User: The target is an Hpt domain-containing protein from Arcicella.

Target sequence: MSAISHPLLDSKYLHEIYGGDQSIIQIMFETFLEDSLTTWDEIYLAIEQKDFLKVGALSHQIKPSFSMVGLTQFHAKIQAFENLSKNNSSQEILMANYLELDTQVKEAKKVIETLLSEMN

Starting minibinder: SLLEKLDFKPFVKAVNIAIKEYKDFLKKVPKSKHAEAKKIFVEIMNLIGSTYSDVMEFRDDPELFAILVKLGNKRYEELLEELREKFKALA

Modelled complex:
Amino acid sequence: MSAISHPLLDSKYLHEIYGGDQSIIQIMFETFLEDSLTTWDEIYLAIEQKDFLKVGALSHQIKPSFSMVGLTQFHAKIQAFENLSKNNSSQEILMANYLELDTQVKEAKKVIETLLSEMN
Amino acid sequence: SLLEKLDFKPFVKAVNIAIKEYKDFLKKVPKSKHAEAKKIFVEIMNLIGSTYSDVMEFRDDPELFAILVKLGNKRYEELLEELREKFKALA
Repeated sequence: MSAISHPLLDSKYLHEIYGGDQSIIQIMFETFLEDSLTTWDEIYLAIEQKDFLKVGALSHQIKPSFSMVGLTQFHAKIQAFENLSKNNSSQEILMANYLELDTQVKEAKKVIETLLSEMN
Repeated sequence: SLLEKLDFKPFVKAVNIAIKEYKDFLKKVPKSKHAEAKKIFVEIMNLIGSTYSDVMEFRDDPELFAILVKLGNKRYEELLEELREKFKALA
């Protein structure tokens, strides 16, 4: 019995949108780890480069990826970060907020990796 | 709210149609095309998710929210058509 359950994941939401289809959930997890987290890392680089337009664009792009893997609590957090980037926040403020959120993203990454390994 | 539930049902329906289209497409094409089909599928799924999230951002403005729910429902149909066109081009 492989039930998808972890406090960081909105398991009810995942079941509502995917109907418990493990093969689709696995695909969404794999792509999140391969592509979405790469985009997350690109935000760090964009902040370093003071490319604030890119910070906003990448933040907007990545938001739905978290929800679509059941990390629904991240939507509001990433939206708040996106708003900071679009409201002329300094590089220092953006980096501090990014690093605080990154701790949570890294925890979510480990959870998704563990769940994915259990599905194989 | 009722309006939020009305937008959730079309969102879930769009997700389920995209899943069915993807699975049917995989049956029709050689395995060499499955990696690209997966990329197209996930791209469309995230755009469907983005559409839902963008509409829900305005849930506290009932007049605007009602308009955006209708536009979002149309957007889901457009994204499903885009999925079909990208799959057709890949086939």

All structures and changes in binding discussed here are predictions, not measurements.

Is p.Lys23His + p.Glu57Gln predicted to make the binder stick better?

Expert: No, predicted binding is worse, so the starting design remains the running best. Binder Lys23 forms a salt bridge with target Asp21 and rests against Ile24; histidine keeps only the Ile24 contact. Binder position 57 only grazes the target either way, making the lost charge pair the likelier cause.

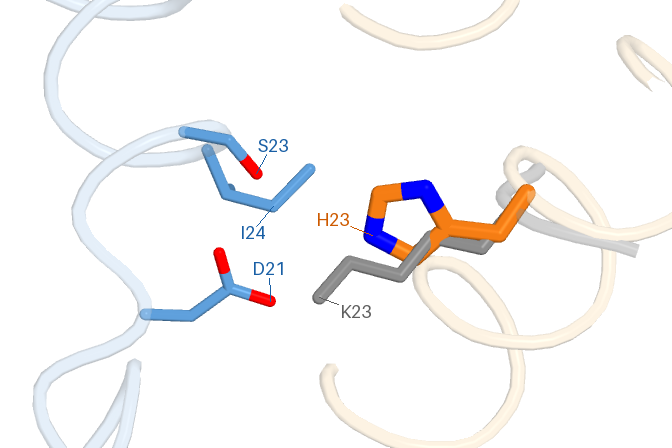
The p.Lys23His replacement near target Asp21, Ser23 and Ile24, with the old side chain gray, the new one orange and target residues blue. Throughout, dashed lines are the polar contacts of just the one model drawn; some don't hold up in repeat predictions, and the text doesn't count them.

User: Is p.Val12Ile + p.Ser53Pro likely to strengthen binding?

Expert: No, it is predicted to weaken it. Binder Ile12 and Pro53 make fuller contact with target Ile17 and His75, respectively, but binder Phe8 loses target Ile17 and binder Val15 loses target Tyr18. Proline, which lacks a backbone hydrogen-bond donor, may disturb the binder's second helix.

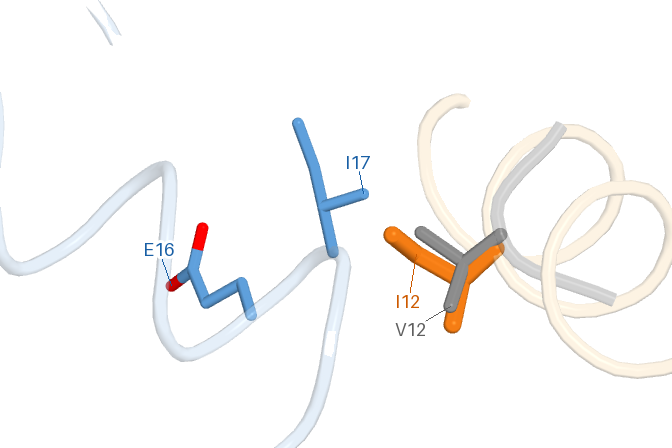
The p.Val12Ile replacement beside target Glu16 and Ile17.

User: Tell me whether p.Ile19Leu + p.Ser53Tyr leaves predicted binding better or worse than the running best.

Expert: Far worse. Binder Leu19 touches target Ile24 as isoleucine does, though binder Lys23 loses that contact. Replacing a serine that skims target His75, Tyr53 lies against target Ser67 and His75 and hydrogen-bonds to Tyr13. These contacts do not explain so large a drop.

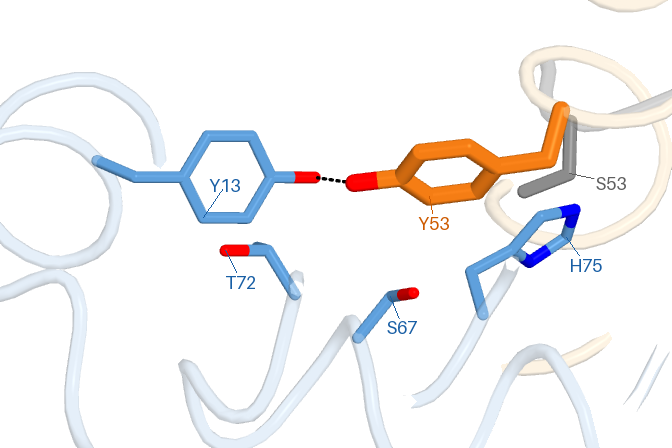
The p.Ser53Tyr replacement among target Tyr13, Ser67, Thr72 and His75.

User: Should I expect p.Phe8Tyr + p.Lys38Glu to leave binding intact, or change it?

Expert: Expect it to stay about intact. Binder position 8 trades packing against target Tyr13, Glu16 and Ile17 for a hydrogen bond to Glu16. Binder Glu38 still touches target Ile27, but faces Glu30 with a like charge instead of a salt bridge. A new bridge between binder Glu57 and target Lys63 may compensate.

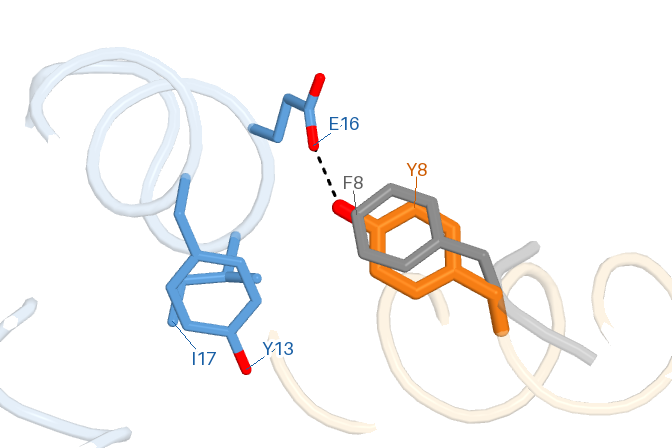
The p.Phe8Tyr replacement near target Tyr13, Glu16 and Ile17.

User: What does p.Phe41Val + p.Val42Leu do to the strength of the complex?

Expert: It greatly weakens the modelled complex. In the binder's second helix, Phe41 reaches target Ile24, whereas valine finds no lasting contact. Binder position 42 keeps target Thr31 but exchanges Met28 for Ile27. Binder Tyr22 also loses target Ile24, so removing the ring may loosen a whole hydrophobic cluster.

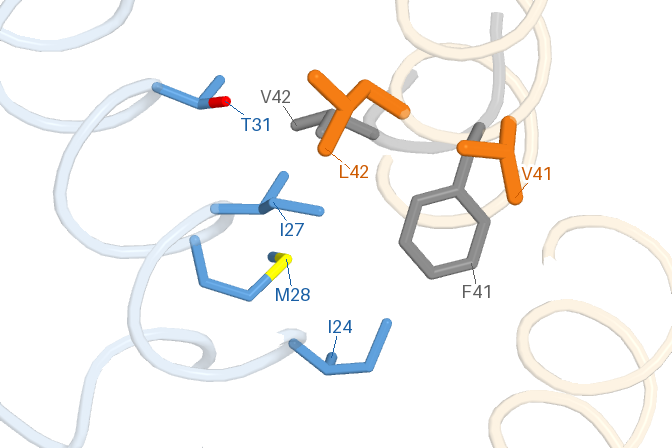
The p.Phe41Val + p.Val42Leu replacements with target Ile24, Ile27, Met28 and Thr31.

User: Does p.Ile19Met + p.Glu57Met make the binder stick better?

Expert: No, predicted binding stays roughly level. Binder Met19 keeps target Ile24 and adds Tyr18 and Asp21, while binder Met57 settles against target Gln79, which glutamate only brushes. The bridge from binder Lys38 to target Glu30 disappears. Neither replacement is carried forward.

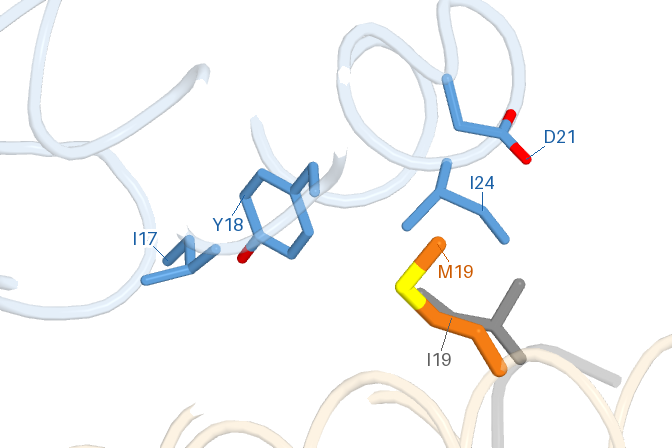
The p.Ile19Met replacement near target Ile17, Tyr18, Asp21 and Ile24.

User: Is p.Val15Glu + p.Asn46Arg likely to strengthen binding?

Expert: No, the prediction is about neutral. Binder position 15 moves from target Tyr18 to Ile17 and Met68, and binder position 46 gives up its hydrogen bond to target Ser65. A new hydrogen bond from binder Asn16 to the backbone of target Ile17 may help offset the losses.

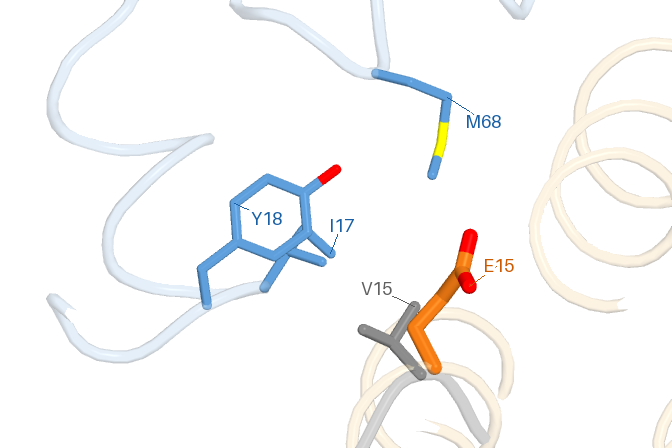
The p.Val15Glu replacement beside target Ile17, Tyr18 and Met68.

User: Tell me whether p.Lys38Arg + p.Phe41His binds better or worse than the running best.

Expert: Far worse, by prediction. Binder Arg38 leaves target Ile27 and Glu30 to pair with Glu34 and Asp35. Binder His41 has no stable target contact, and binder Tyr22 again loses target Ile24. The resemblance to the Val41 mutant suggests that position 41 needs a large hydrophobic side chain.

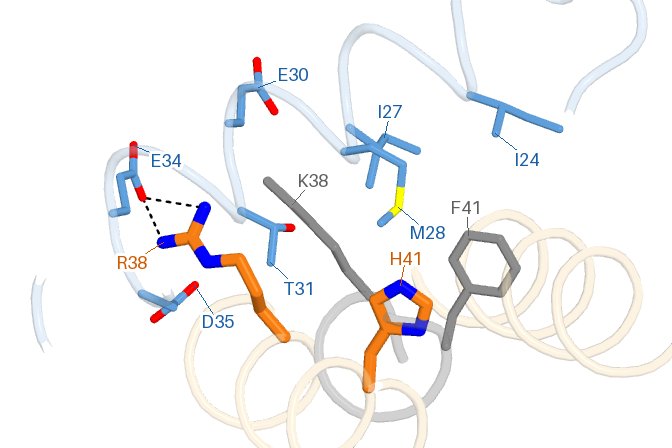
The p.Lys38Arg + p.Phe41His replacements with target Ile24, Ile27, Glu30, Glu34 and Asp35.

User: Should I expect p.Met45Leu + p.Ser50Thr to preserve binding, or change it?

Expert: Expect a change for the worse. Binder Met45 spans target Tyr18, Met28 and Met68, while leucine reaches only the methionines. Binder Thr50 barely meets target Pro64, where serine sits snugly. Both replacements reduce packing, and their effects cannot be separated.

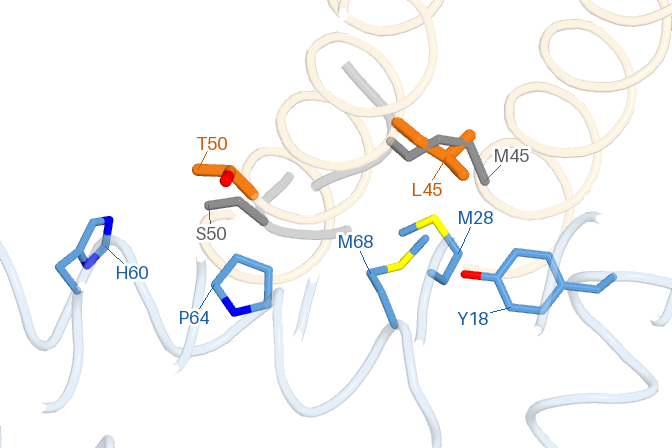
The p.Met45Leu + p.Ser50Thr replacements with target Tyr18, Met28, Pro64 and Met68.

User: What does p.Met45Trp + p.Asp54Asn do to the strength of the complex?

Expert: It is predicted to weaken it sharply. Binder Trp45 keeps target Met28 and Met68 but swaps Tyr18 for Thr31, and binder Asn54 gains a hydrogen bond to target His60. Binder Phe11, Phe41 and Val42 lose target Ile17, Ile24 and Met28, respectively, suggesting that the bulky indole pushes the surfaces apart.

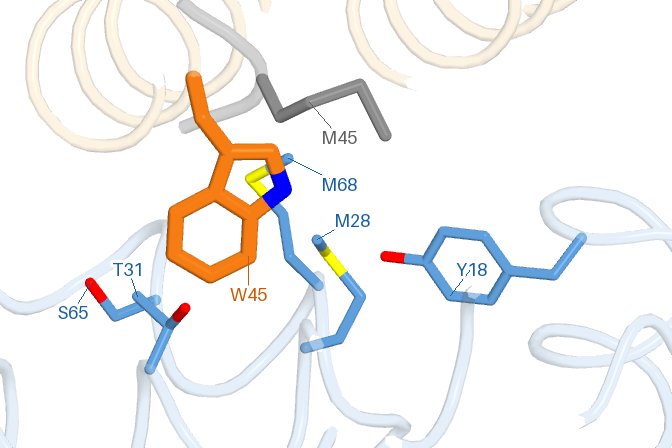
The p.Met45Trp replacement among target Tyr18, Met28, Thr31 and Met68.

User: Claim: the p.Lys38Ile + p.Met45Lys mutant and the running best bind about equally. True or false?

Expert: False; the mutant's computed binding is far worse. Binder Ile38 touches target Asp35 instead of Ile27 and Glu30. Binder Lys45 loses target Tyr18 and hydrogen-bonds to Ser65 while lying against Met28 and Met68. A charge in this greasy patch is probably costly, and binder Phe11, Val15 and Tyr22 all lose contacts.

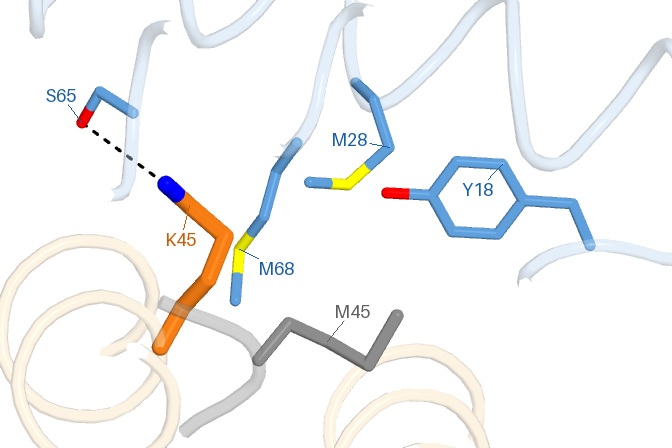
The p.Met45Lys replacement among target Tyr18, Met28, Ser65 and Met68.

User: Does p.Ile19Arg + p.Asp54Glu make the binder hold the target better?

Expert: No, predicted binding worsens. Binder Arg19 keeps target Ile24, adds Asp21 and hydrogen-bonds to the Tyr18 backbone. Binder Glu54 turns a faint contact with target His60 into a hydrogen bond. These gains leave the decline unexplained, though stripping water from charged groups can cost more than such bonds repay.

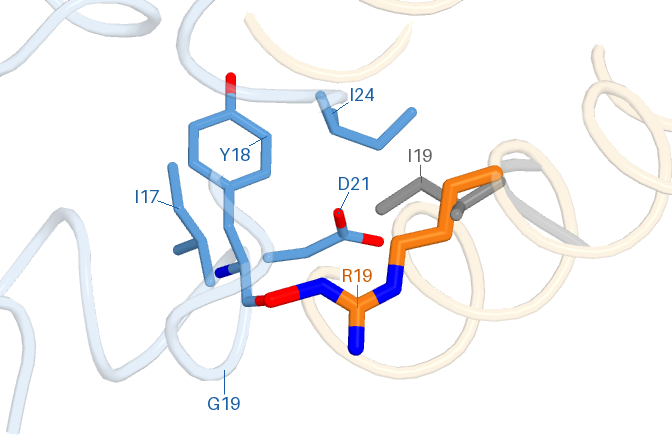
The p.Ile19Arg replacement near target Tyr18, Asp21 and Ile24.

User: Is p.Phe11Trp + p.Met45Val likely to strengthen binding?

Expert: No, it is predicted to be roughly neutral. Binder Trp11 retains target Ile17 and Met68 and adds Tyr13, while the shorter binder Val45 keeps only target Met28. Either a small, beta-branched residue is adequate at position 45, or gains along the first helix compensate.

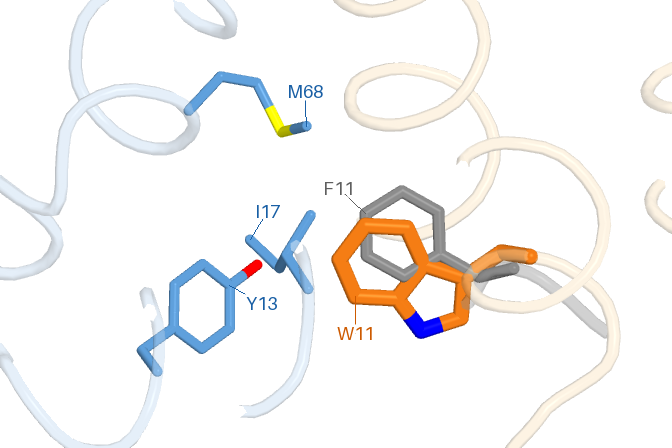
The p.Phe11Trp replacement beside target Tyr13, Ile17 and Met68.

User: Tell me whether p.Phe11Tyr + p.Tyr22Arg leaves binding better or worse than the running best.

Expert: Far worse in the prediction, so the running best is still the starting design. Binder Tyr11 keeps target Ile17 and Met68, but binder Arg22 loses the tyrosine's hold on target Ile24 and Ile27. The binder shifts position, and its Lys23 parts from target Asp21 and Ile24. Losing the ring at position 22 is the likelier cause.

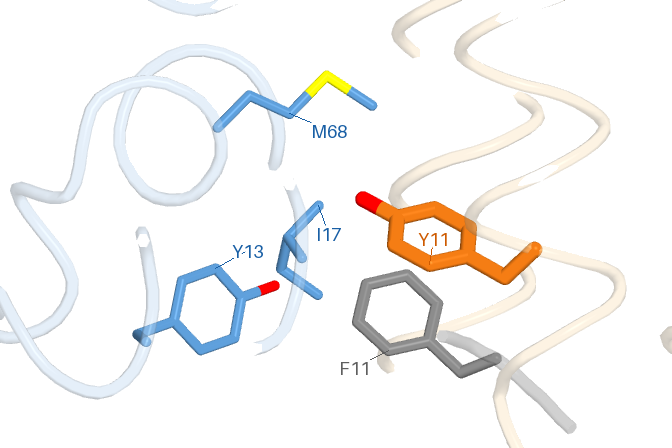
The p.Phe11Tyr replacement beside target Tyr13, Ile17 and Met68.

User: Should I expect p.Asn16Arg + p.Met45Ile to leave binding intact, or change it?

Expert: Expect a change for the better; this mutant becomes the running best. Binder Asn16 only skims target Ile17, whereas arginine hydrogen-bonds to the target backbone at Glu16 and Ile17 and lies against Tyr18. Backbone carbonyls near a helix end are natural partners for arginine. Binder Ile45 keeps only target Met28, but binder Lys23 gains a hydrogen bond to target Ser23, and binder Glu57 pairs with target Lys63. Neither replacement is tested alone, so the credit belongs to the pair.

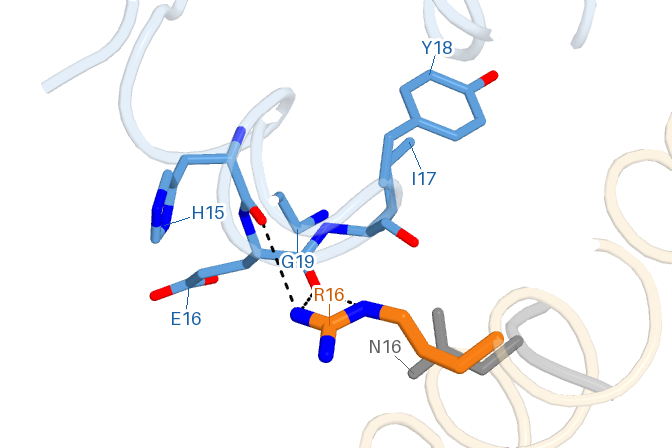
The p.Asn16Arg replacement near target Glu16, Ile17 and Tyr18.

User: What does adding p.Asn46Tyr + p.Gly49Phe do to the strength of the complex?

Expert: It strengthens the modelled complex, and both replacements join the running best. In the preceding design, binder Asn46 and Gly49 hardly reach the target. Tyr46 now rests on target Pro64 and Met68 and hydrogen-bonds to the Gln61 backbone, while binder Phe49 nestles among target Ile17, Tyr18, Ser67 and Met68. The rings plausibly fill unused hydrophobic space, outweighing the loss of binder Phe8's contact with target Tyr13 and binder Phe11's with target Met68.

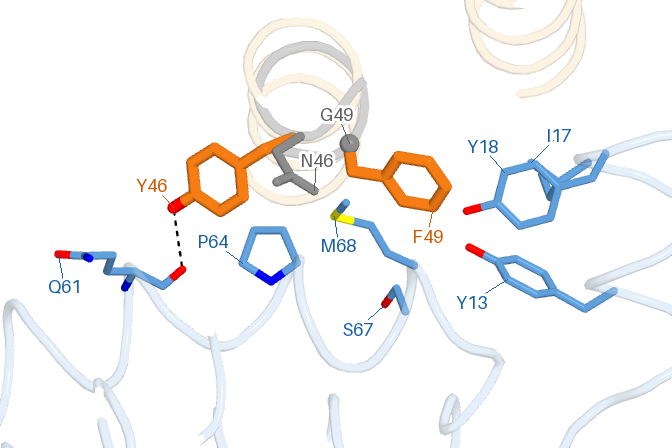
The p.Asn46Tyr + p.Gly49Phe replacements with target Ile17, Tyr18, Gln61, Pro64, Ser67 and Met68.

User: Claim: the p.Lys23Glu + p.Ile45Phe mutant and the running best bind about equally. True or false?

Expert: False; the mutant is predicted to bind worse. Binder Glu23 puts a negative charge beside target Asp21, losing the salt bridge and the contacts with Ser23 and Ile24. Binder Phe45 adds target Tyr18 to its Met28 contact, but binder Val12 and Val15 lose their packing. Repulsion and crowding may both contribute.

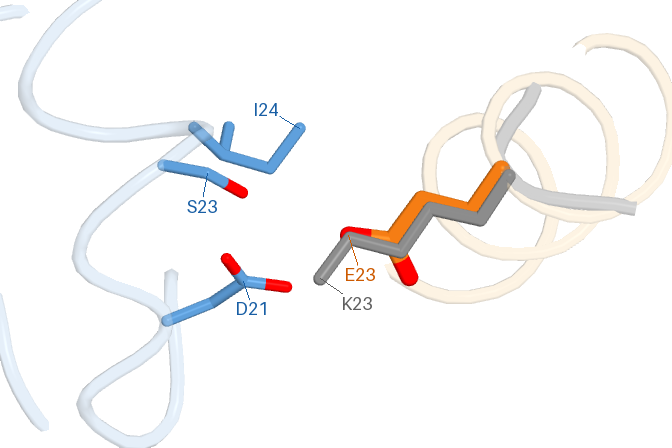
The p.Lys23Glu replacement near target Asp21, Ser23 and Ile24.

User: Does p.Phe8Tyr + p.Tyr46Phe make the binder stick better?

Expert: No, predicted binding stays about the same, and the running best stands. Binder Tyr8 keeps target Ile17 and now hydrogen-bonds to Glu16. Binder Phe46 loses the backbone hydrogen bond but still touches target Gln61, Pro64 and Met68. The ring may matter more there than the hydroxyl, unless binder Tyr8 masks a loss.

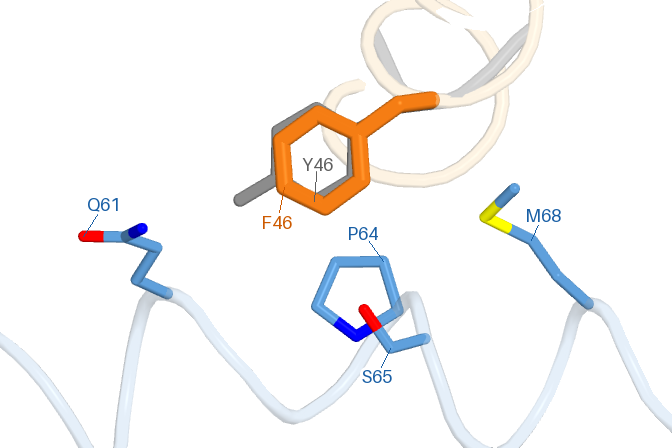
The p.Tyr46Phe replacement among target Gln61, Pro64, Ser65 and Met68.

User: Which design is best overall?

Expert: The one carrying p.Asn16Arg + p.Met45Ile + p.Asn46Tyr + p.Gly49Phe. It is predicted to bind better than the start, with a confidently modelled interface.

Final sequence: SLLEKLDFKPFVKAVRIAIKEYKDFLKKVPKSKHAEAKKIFVEIIYLIFSTYSDVMEFRDDPELFAILVKLGNKRYEELLEELREKFKALA

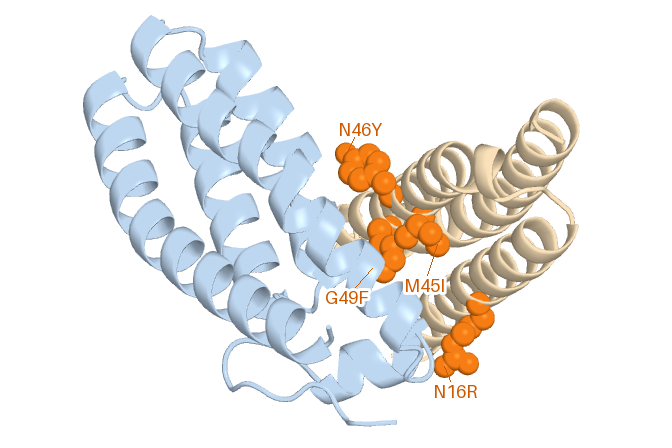
The whole final complex, with the target pale blue, the binder pale orange and side chains that differ from the start as orange spheres.

User: What does this target want from a binder?

Expert: The predictions favor broad hydrophobic coverage edged with polar contacts, though paired replacements make each preference an inference. Binder Phe8, Phe11, Val12, Val15, Tyr46 and Phe49 cover the patch around target Ile17, Tyr18, Pro64 and Met68, with aromatic rings favored at binder positions 46 and 49. Binder Ile19, Tyr22, Phe41 and Ile45 cover target Ile24, Ile27 and Met28. Here the binder appears to need large hydrophobic rings at 22 and 41 and a modest nonpolar residue at 45, where methionine, valine and isoleucine are accommodated, although the leucine mutant fares worse.

At the edges, the predictions favor binder Arg16 reaching the target backbone and binder Lys23 pairing with target Asp21, while the salt bridge from binder Lys38 seems dispensable. They disfavor binders that lose Tyr22, Phe41 or Lys23, or that carry a charge or bulky ring at 45, leucine or arginine at 19, or proline or tyrosine at 53. Added contacts alone do not ensure better predicted binding, especially when the existing hydrophobic packing gives way.